Student: What is the target?

Tutor: A TrmB family transcriptional regulator from Halanaeroarchaeum, possibly just one domain of it. The structures and binding effects we discuss all come from computation, not from experiment.

Student: Here is the target sequence: MEPSIRTFGYPPMSPGQLLEKVFDLSGEEERLYEWMLTQEEPIIPDDVVEFLGCSSSSAYRYIDTLENRGLIVEKAVYRSKQLRSGYVATPPEEVSDALEDWIDRRYELCQEAIENRTFANEIECNAD

And the starting design, a 74-residue minibinder: SNGYYGESFMELVRIYQPVLSAEPILARIQFLLDAMDADDPYYSITDAEIDEYLAMAQEALDKAAARREARRAR

Co-folded model of the target and the binder:
Amino acid sequence: MEPSIRTFGYPPMSPGQLLEKVFDLSGEEERLYEWMLTQEEPIIPDDVVEFLGCSSSSAYRYIDTLENRGLIVEKAVYRSKQLRSGYVATPPEEVSDALEDWIDRRYELCQEAIENRTFANEIECNAD
Amino acid sequence: SNGYYGESFMELVRIYQPVLSAEPILARIQFLLDAMDADDPYYSITDAEIDEYLAMAQEALDKAAARREARRAR
Repeated sequence: MEPSIRTFGYPPMSPGQLLEKVFDLSGEEERLYEWMLTQEEPIIPDDVVEFLGCSSSSAYRYIDTLENRGLIVEKAVYRSKQLRSGYVATPPEEVSDALEDWIDRRYELCQEAIENRTFANEIECNAD
Repeated sequence: SNGYYGESFMELVRIYQPVLSAEPILARIQFLLDAMDADDPYYSITDAEIDEYLAMAQEALDKAAARREARRAR
């Protein structure tokens, strides 16, 4: 008994799932970004350790990944009487162009697949 | 900002959902054709069914394009 193709492959997508696809994030990195969007002050790696319950080295890696993707930016902050490198989340509206470009690329790929109609044979040959 | 995601970002999520519908349809057609080539008796698809599913995928893509155009017009 095979499910109807009409209902097949139509899962709901959350905003977080879109970010994971577009920016190639792990679930922990996506969780961190969303949490940082709620923070009014810059966060430091110690805050990440506390929020995620991860190691310090993992916190630095997660921060490095988000920064390299342009999802967070460095901003100085005073913590415990020291000037530290903190981070603030880039608002989602400021990354909208990248999201839109990604969506357009997916649209174009699907459109080309429809137009090619011979994709079954070419896909198997190209899957080498 | 007090929210996770603003309305502009949520509109992009909504635009992508129809594209998301088209991708699994195309993947399903490919799966069925591969299964038929492998002589798997459980799976089949006719030329008429392929055309129907391609029309469904095209309709989903047209919906995404219309939503994007509506967003840009504001």

Where do they meet?

Tutor: Mainly along the target's helical stretch from Pro92 to Ile114, the loop after it, and the N-terminal region. The site mixes hydrophobic residues, such as Leu99, Ile103 and Phe119, with charged ones, such as Glu100 and Arg106. The binder covers it with two helices and its own N-terminal loop. Each mutant is compared with the template, the best design so far.

Student: What does Ile15Val/Tyr53Lys/Leu61Tyr do to the binder?

Tutor: It ranks far lower. In the template, Ile15 grazes target Ile103, Tyr53 rests on target Ile5, and Leu61 lies against target Tyr107, Cys110 and Gln111. The mutant has no reliable placement, so the added charge and the bulkier ring are only suspects.

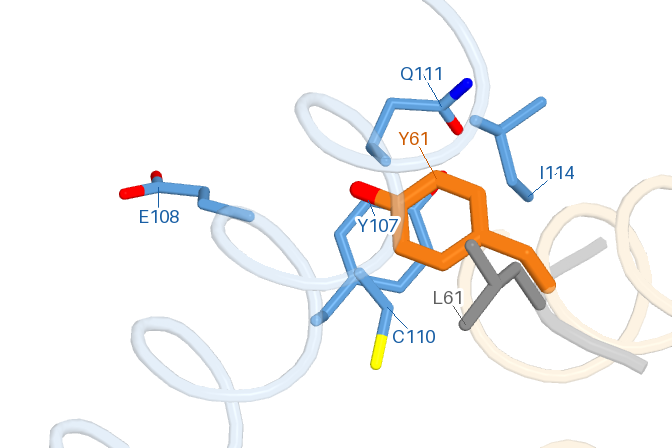
Leu61Tyr overlaid on the template's pose near target Tyr107, Cys110 and Gln111, with the old side chain gray, the new one orange and target residues blue. Only one of the repeated predictions is pictured each time, with dashes for its possible hydrogen bonds; the text goes by what most predictions agree on, which may be fewer bonds.

Student: And Gly6Ser, in the N-terminal loop?

Tutor: The ranking is about the same. Glycine has no steady partner, while serine hydrogen-bonds to target Glu93. An exposed bond competes with water, which may be why it adds little. The template stays.

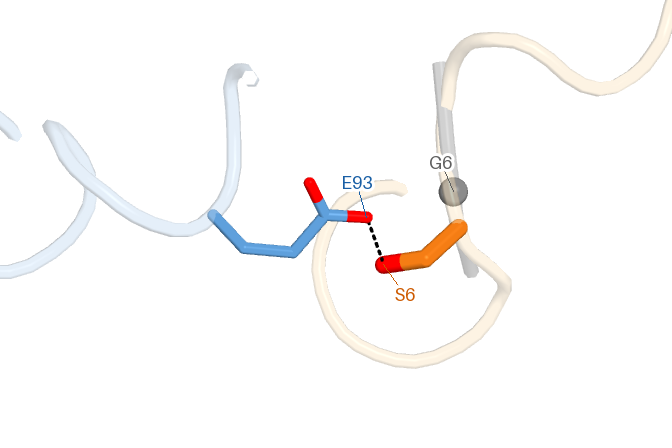
Gly6Ser beside target Glu93.

Student: What about Leu12Gln, in the first helix?

Tutor: It is predicted to bind more weakly. Leucine nestles against target Ser96, Leu99 and Glu100, whereas glutamine only brushes Ser96. The binder shifts, and its Tyr4 and Tyr5 lose some contacts. A polar amide probably suits this partly hydrophobic patch poorly.

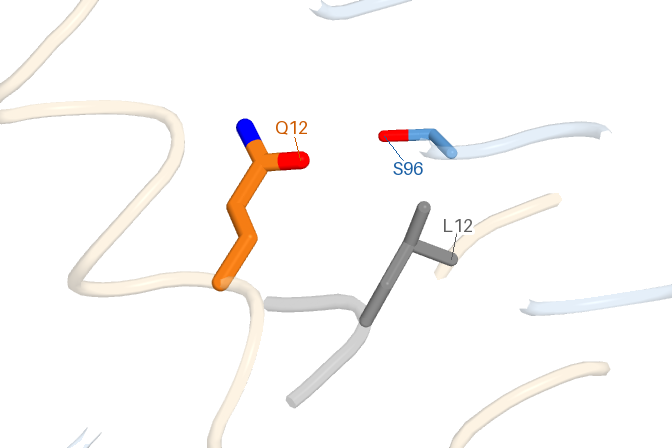
Leu12Gln near target Ser96, with the old binder overlaid on the new pose.

Student: How does Tyr4Arg/Phe9Val/Tyr53Val fare?

Tutor: It ranks much lower. Tyr4 covers target Glu34 and Thr38, Phe9 sits among target Pro15, Leu19, Pro92 and Leu99, and Tyr53 meets target Ile5. Without these rings, no convincing complex emerges. Valine may underfill the space around Phe9, but the substitutions cannot be separated.

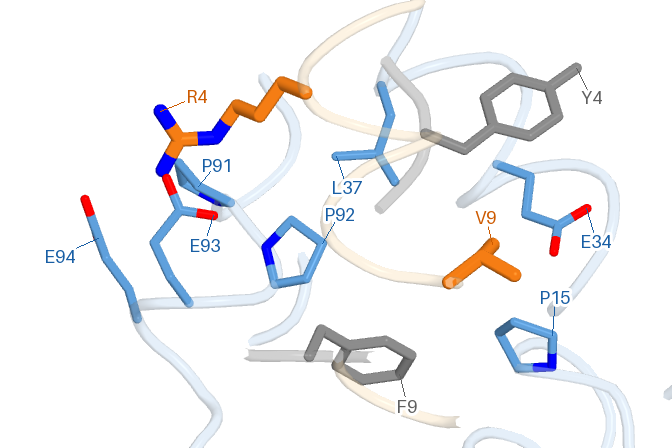
Phe9Val and Tyr4Arg overlaid on the template's pose near target Pro15, Glu34, Leu37 and Pro92.

Student: And Tyr5Arg/Asp34Ser/Leu61Gly?

Tutor: Predicted binding is far weaker. Tyr5 lies against target Pro15, Leu19 and Pro92 and hydrogen-bonds to target Glu34, while binder Asp34 has no lasting contact. Glycine at 61 removes a side chain and could loosen the second helix, but the mutant's position is too uncertain to assign a cause.

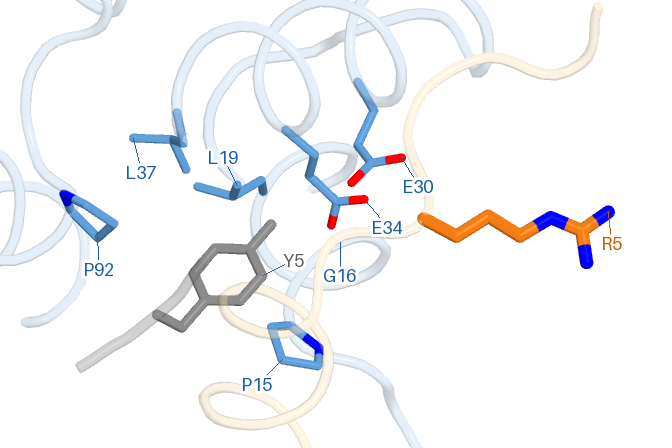
Tyr5Arg overlaid on the template's pose near target Pro15, Leu19, Glu34 and Pro92.

Student: What happens with Tyr16Phe?

Tutor: It ranks about level, so tyrosine stays. Both rings touch target Met13, Leu18, Trp102, Ile103 and Arg106, suggesting that the hydroxyl is dispensable in this largely hydrophobic pocket.

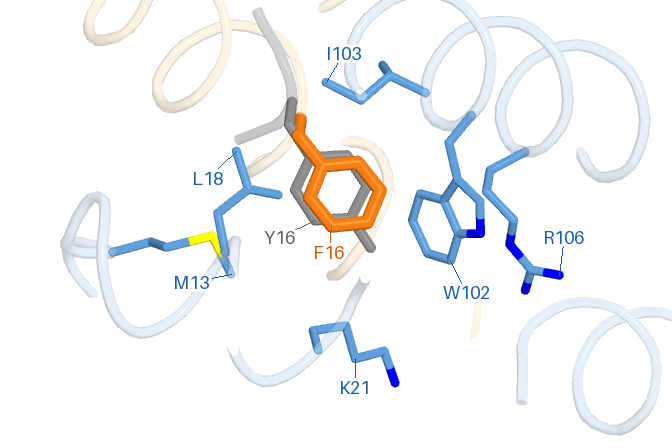
Tyr16Phe among target Met13, Leu18, Trp102, Ile103 and Arg106.

Student: And Tyr5Asn?

Tutor: Predicted binding hardly changes. Asparagine gives up tyrosine's packing and its hydrogen bond to target Glu34, only skimming target Leu37, and the binder shifts. The contacts don't explain this tolerance, but the ring appears not to be essential. The template keeps Tyr5.

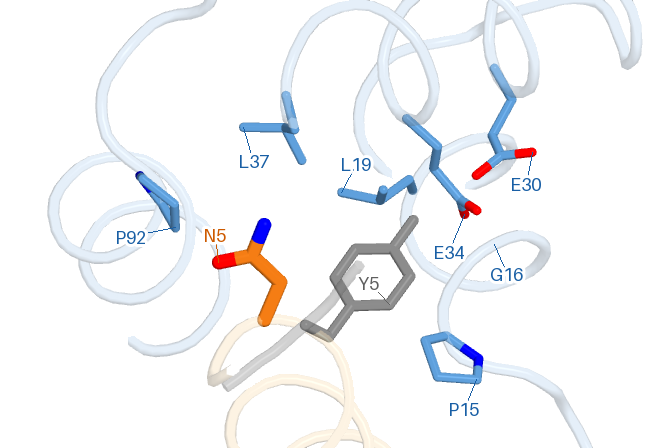
Tyr5Asn near target Pro15, Leu19, Glu34 and Leu37.

Student: What does Leu26Tyr do?

Tutor: It is predicted to bind far more weakly. Leucine, in the first helix, fits against target Cys110 and Ile114. With tyrosine there is no trustworthy binding arrangement. The long, rigid ring is probably too large for this space.

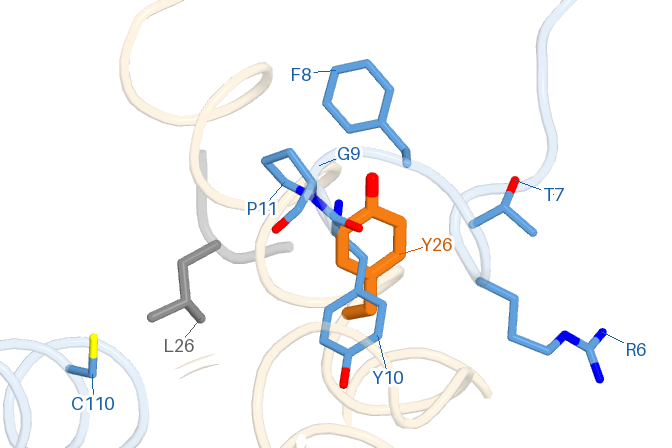
Leu26Tyr overlaid on the template's pose near target Phe8, Tyr10, Pro11 and Cys110.

Student: How about Asp34Arg?

Tutor: The rank is essentially unchanged. Unlike aspartate, arginine reaches the target, forming a hydrogen bond to Asn121 and a salt bridge with Glu124. Ordering a flexible side chain at the rim may cost as much as these bonds return. It is not carried forward.

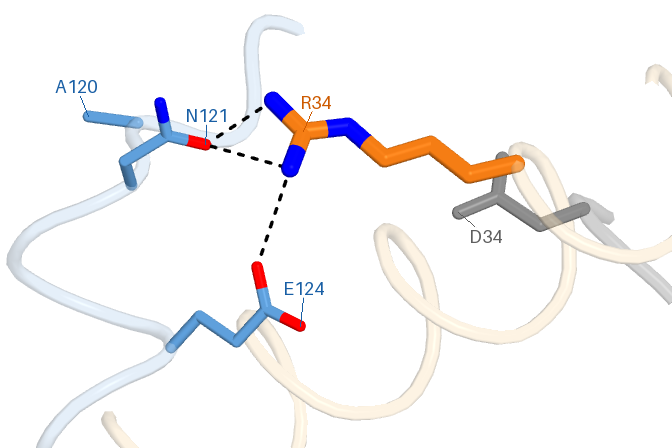
Asp34Arg beside target Asn121 and Glu124.

Student: And Gly6Ser/Ser21Ala/Arg68Met?

Tutor: This mutant ranks higher and becomes the template. Ser6 again bonds to target Glu93, and Ala21 touches target Tyr10 more lightly than serine does. Position 68, in the second helix, trades a salt bridge with target Asp104 for packing against target Tyr107. Binder Leu12 and Leu54 also reach target Ile103 and Phe119, respectively. Methionine suits an aromatic neighbor, but since only Gly6Ser has appeared alone, with little effect, no single substitution gets the credit.

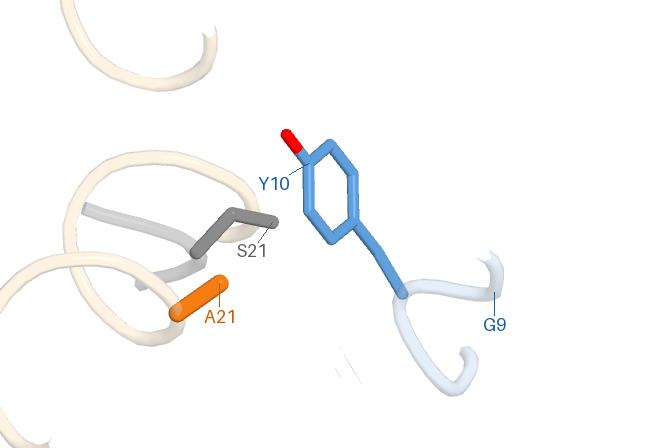
Ser21Ala near target Gly9 and Tyr10.

Student: What about Ala21Arg on that template?

Tutor: It is predicted to bind more tightly, and is kept. Arginine, like alanine, only grazes target Tyr10, so its own contacts don't explain the gain. Elsewhere, binder Ile25 and Arg28 settle against target Ile5, and binder Leu33 against target Phe119, which suggests a better-seated first helix.

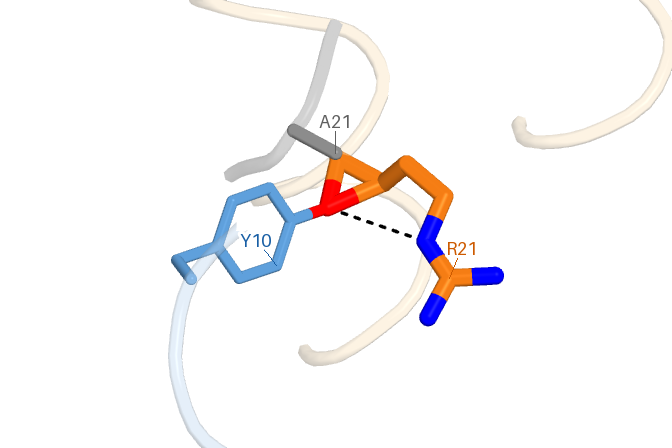
Ala21Arg beside target Tyr10.

Student: And Tyr42Asp, in the loop between the helices?

Tutor: It ranks about the same. Neither side chain holds a steady target contact, which may explain the tolerance, although binder Ile29, Gln30 and Leu33 lose touch with target Phe119. Tyr42 stays.

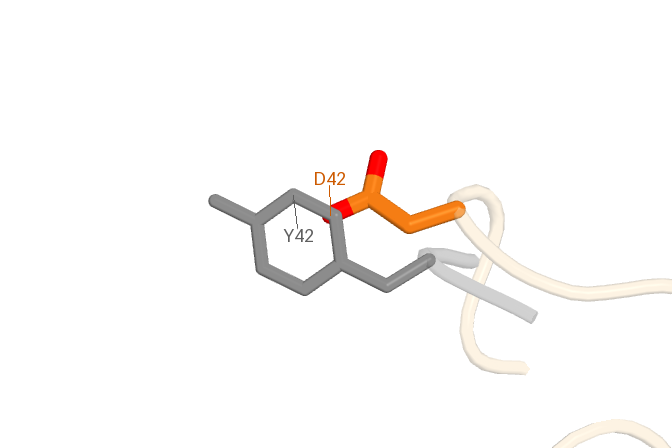
Tyr42Asp with the old binder overlaid on the new pose and no target residue close enough to draw.

Student: What comes of Tyr4Pro/Met56Gln/Met68Arg?

Tutor: It ranks far lower. Proline keeps tyrosine's contacts with target Glu34 and Leu37 but loses Thr38. Position 56 leaves target Arg6 and only brushes Ile5. Arg68 exchanges packing on target Tyr107 for the old Asp104 salt bridge. Binder Val13 and Tyr16 also lose target Met13. Reduced hydrophobic contact could be responsible, though no one substitution is isolated.

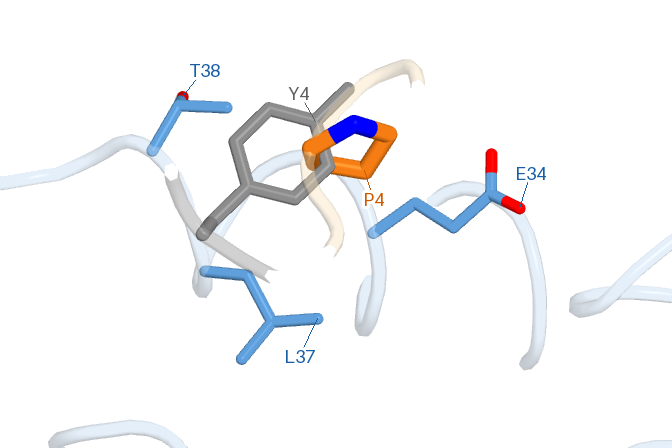
Tyr4Pro near target Glu34, Leu37 and Thr38, with the old binder overlaid on the new pose.

Student: And Glu23Tyr/Leu26Val/Leu54Ile?

Tutor: Binding is predicted to be much weaker. Tyr23 still touches target Arg106 and Cys110 but cannot form glutamate's salt bridge with Arg106. Val26 and Ile54 keep their target neighbors, adding Phe119 and Arg117 respectively, while binder Phe9, Leu12 and Val13 lose contacts. The missing charge pair may matter, as may placing beta-branched residues in helices.

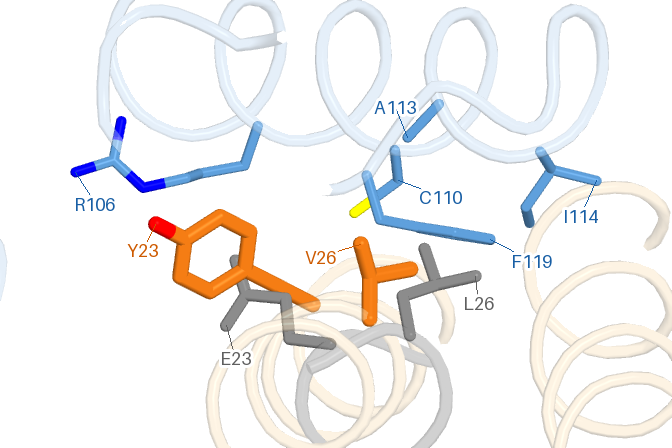
Leu26Val and Glu23Tyr near target Arg106, Cys110, Ile114 and Phe119.

Student: How does Ser6Ile/Leu20Phe/Leu61Glu do?

Tutor: It falls far lower in rank. In the template, Ser6 skims target Glu93, Leu20 rests on target Tyr10 and Met13, and Leu61 spans target Tyr107, Cys110, Gln111 and Ile114. The mutant finds no dependable pose. Crowding at 20 or a partly buried charge at 61 are plausible causes.

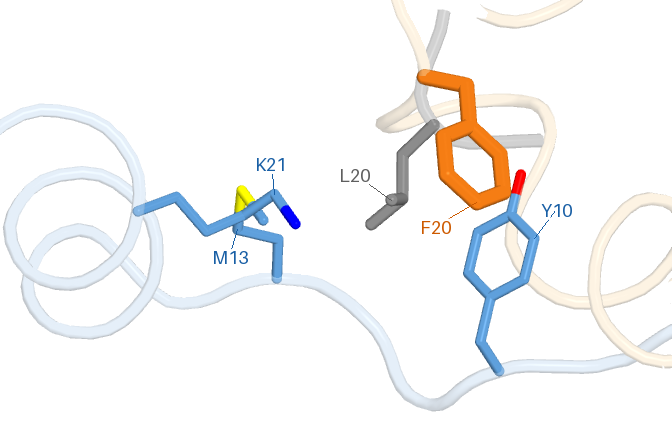
Leu20Phe overlaid on the template's pose near target Tyr10, Met13 and Lys21.

Student: What about Pro24Gln?

Tutor: Tighter binding is predicted, making this the template. Proline touches target Phe8, whereas glutamine lies against target Pro11. Binder Gln17 and Pro18 now meet target Tyr10, and Leu20 moves from Tyr10 to Pro11. Proline lacks the backbone NH that a helix uses for hydrogen bonding, so replacing it may let the first helix fit this target loop better.

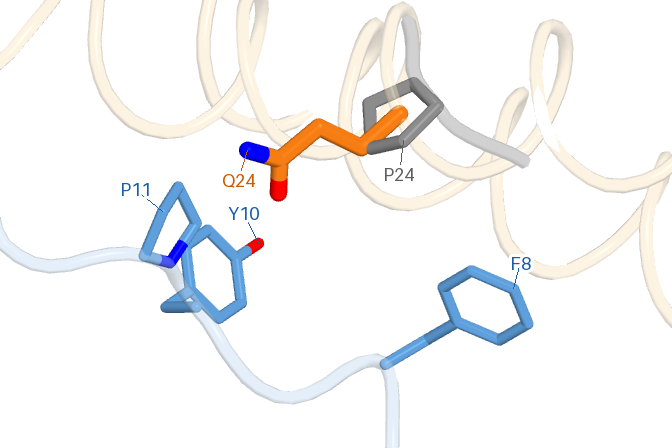
Pro24Gln near target Phe8, Tyr10 and Pro11.

Student: And Leu20Met?

Tutor: It ranks much as the template does. Leucine touches target Pro11, Met13 and Lys21, and methionine retains only Met13. That hydrophobic contact may be enough. Leucine stays.

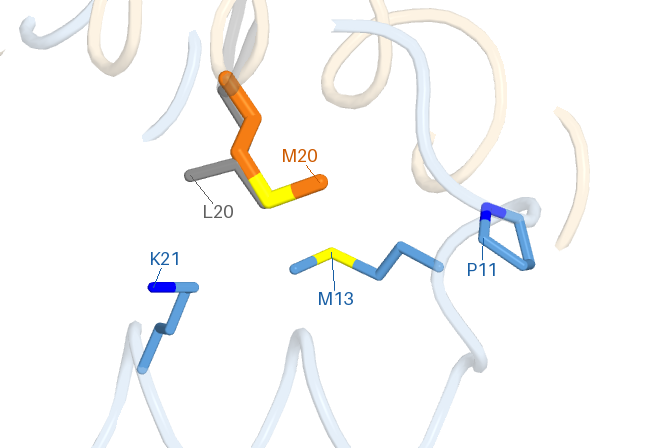
Leu20Met near target Pro11, Met13 and Lys21.

Student: What does Leu61Ala do?

Tutor: Predicted binding is about unchanged, and it is not adopted. Alanine keeps target Tyr107 but gives up Cys110, Gln111 and Ile114. New hydrogen bonds from binder Gln17 and Arg21 to the target's backbone may compensate. So losing leucine's contacts probably does not by itself explain the earlier mutants with tyrosine, glycine or glutamate here.

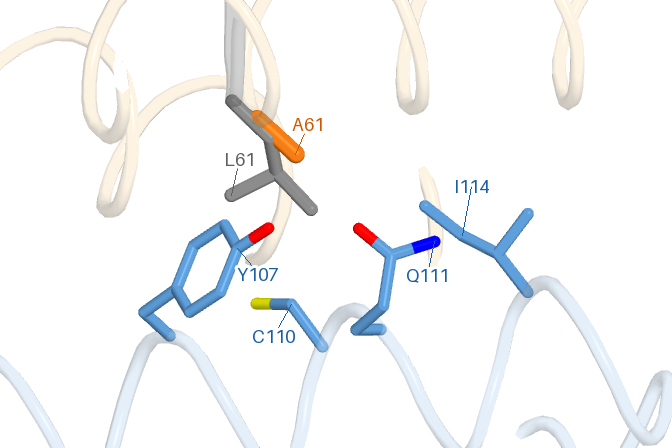
Leu61Ala near target Tyr107, Cys110, Gln111 and Ile114.

Student: Which design is best overall?

Tutor: The one carrying Gly6Ser/Ser21Arg/Pro24Gln/Arg68Met. It ranks far higher than the start, and its interface is predicted with confidence. Its sequence is: SNGYYSESFMELVRIYQPVLRAEQILARIQFLLDAMDADDPYYSITDAEIDEYLAMAQEALDKAAARMEARRAR

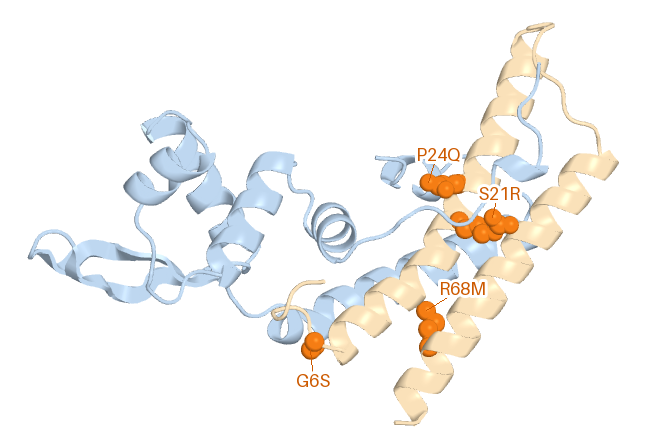
The final complex, with the target pale blue, the binder pale orange and the side chains that differ from the start as orange spheres.

Student: So what does this target want from a binder?

Tutor: The predictions favor a hydrophobic face along the first helix. The clearest cases are Leu12, against target Leu99 and Ile103, and Leu26, against target Cys110, Ile114 and Phe119. Position 16 takes either tyrosine or phenylalanine beside target Trp102, and position 20 takes leucine or methionine beside target Met13. By the target's N-terminal loop, they favor Gln24 over proline, and Arg21, which in the final model hydrogen-bonds to the backbone of target Phe8.

Binder Phe9 in its hydrophobic pocket, Glu23 paired with target Arg106, and Met68 against target Tyr107 look worth keeping, though they change only alongside other substitutions. Positions 5, 42 and 61 tolerate certain smaller residues, and extra polar bonds from 6 or 34 bring little alone. The predictions argue against a polar amide at 12 and a bulky ring at 26 and, less certainly, against tyrosine, glycine or glutamate at 61.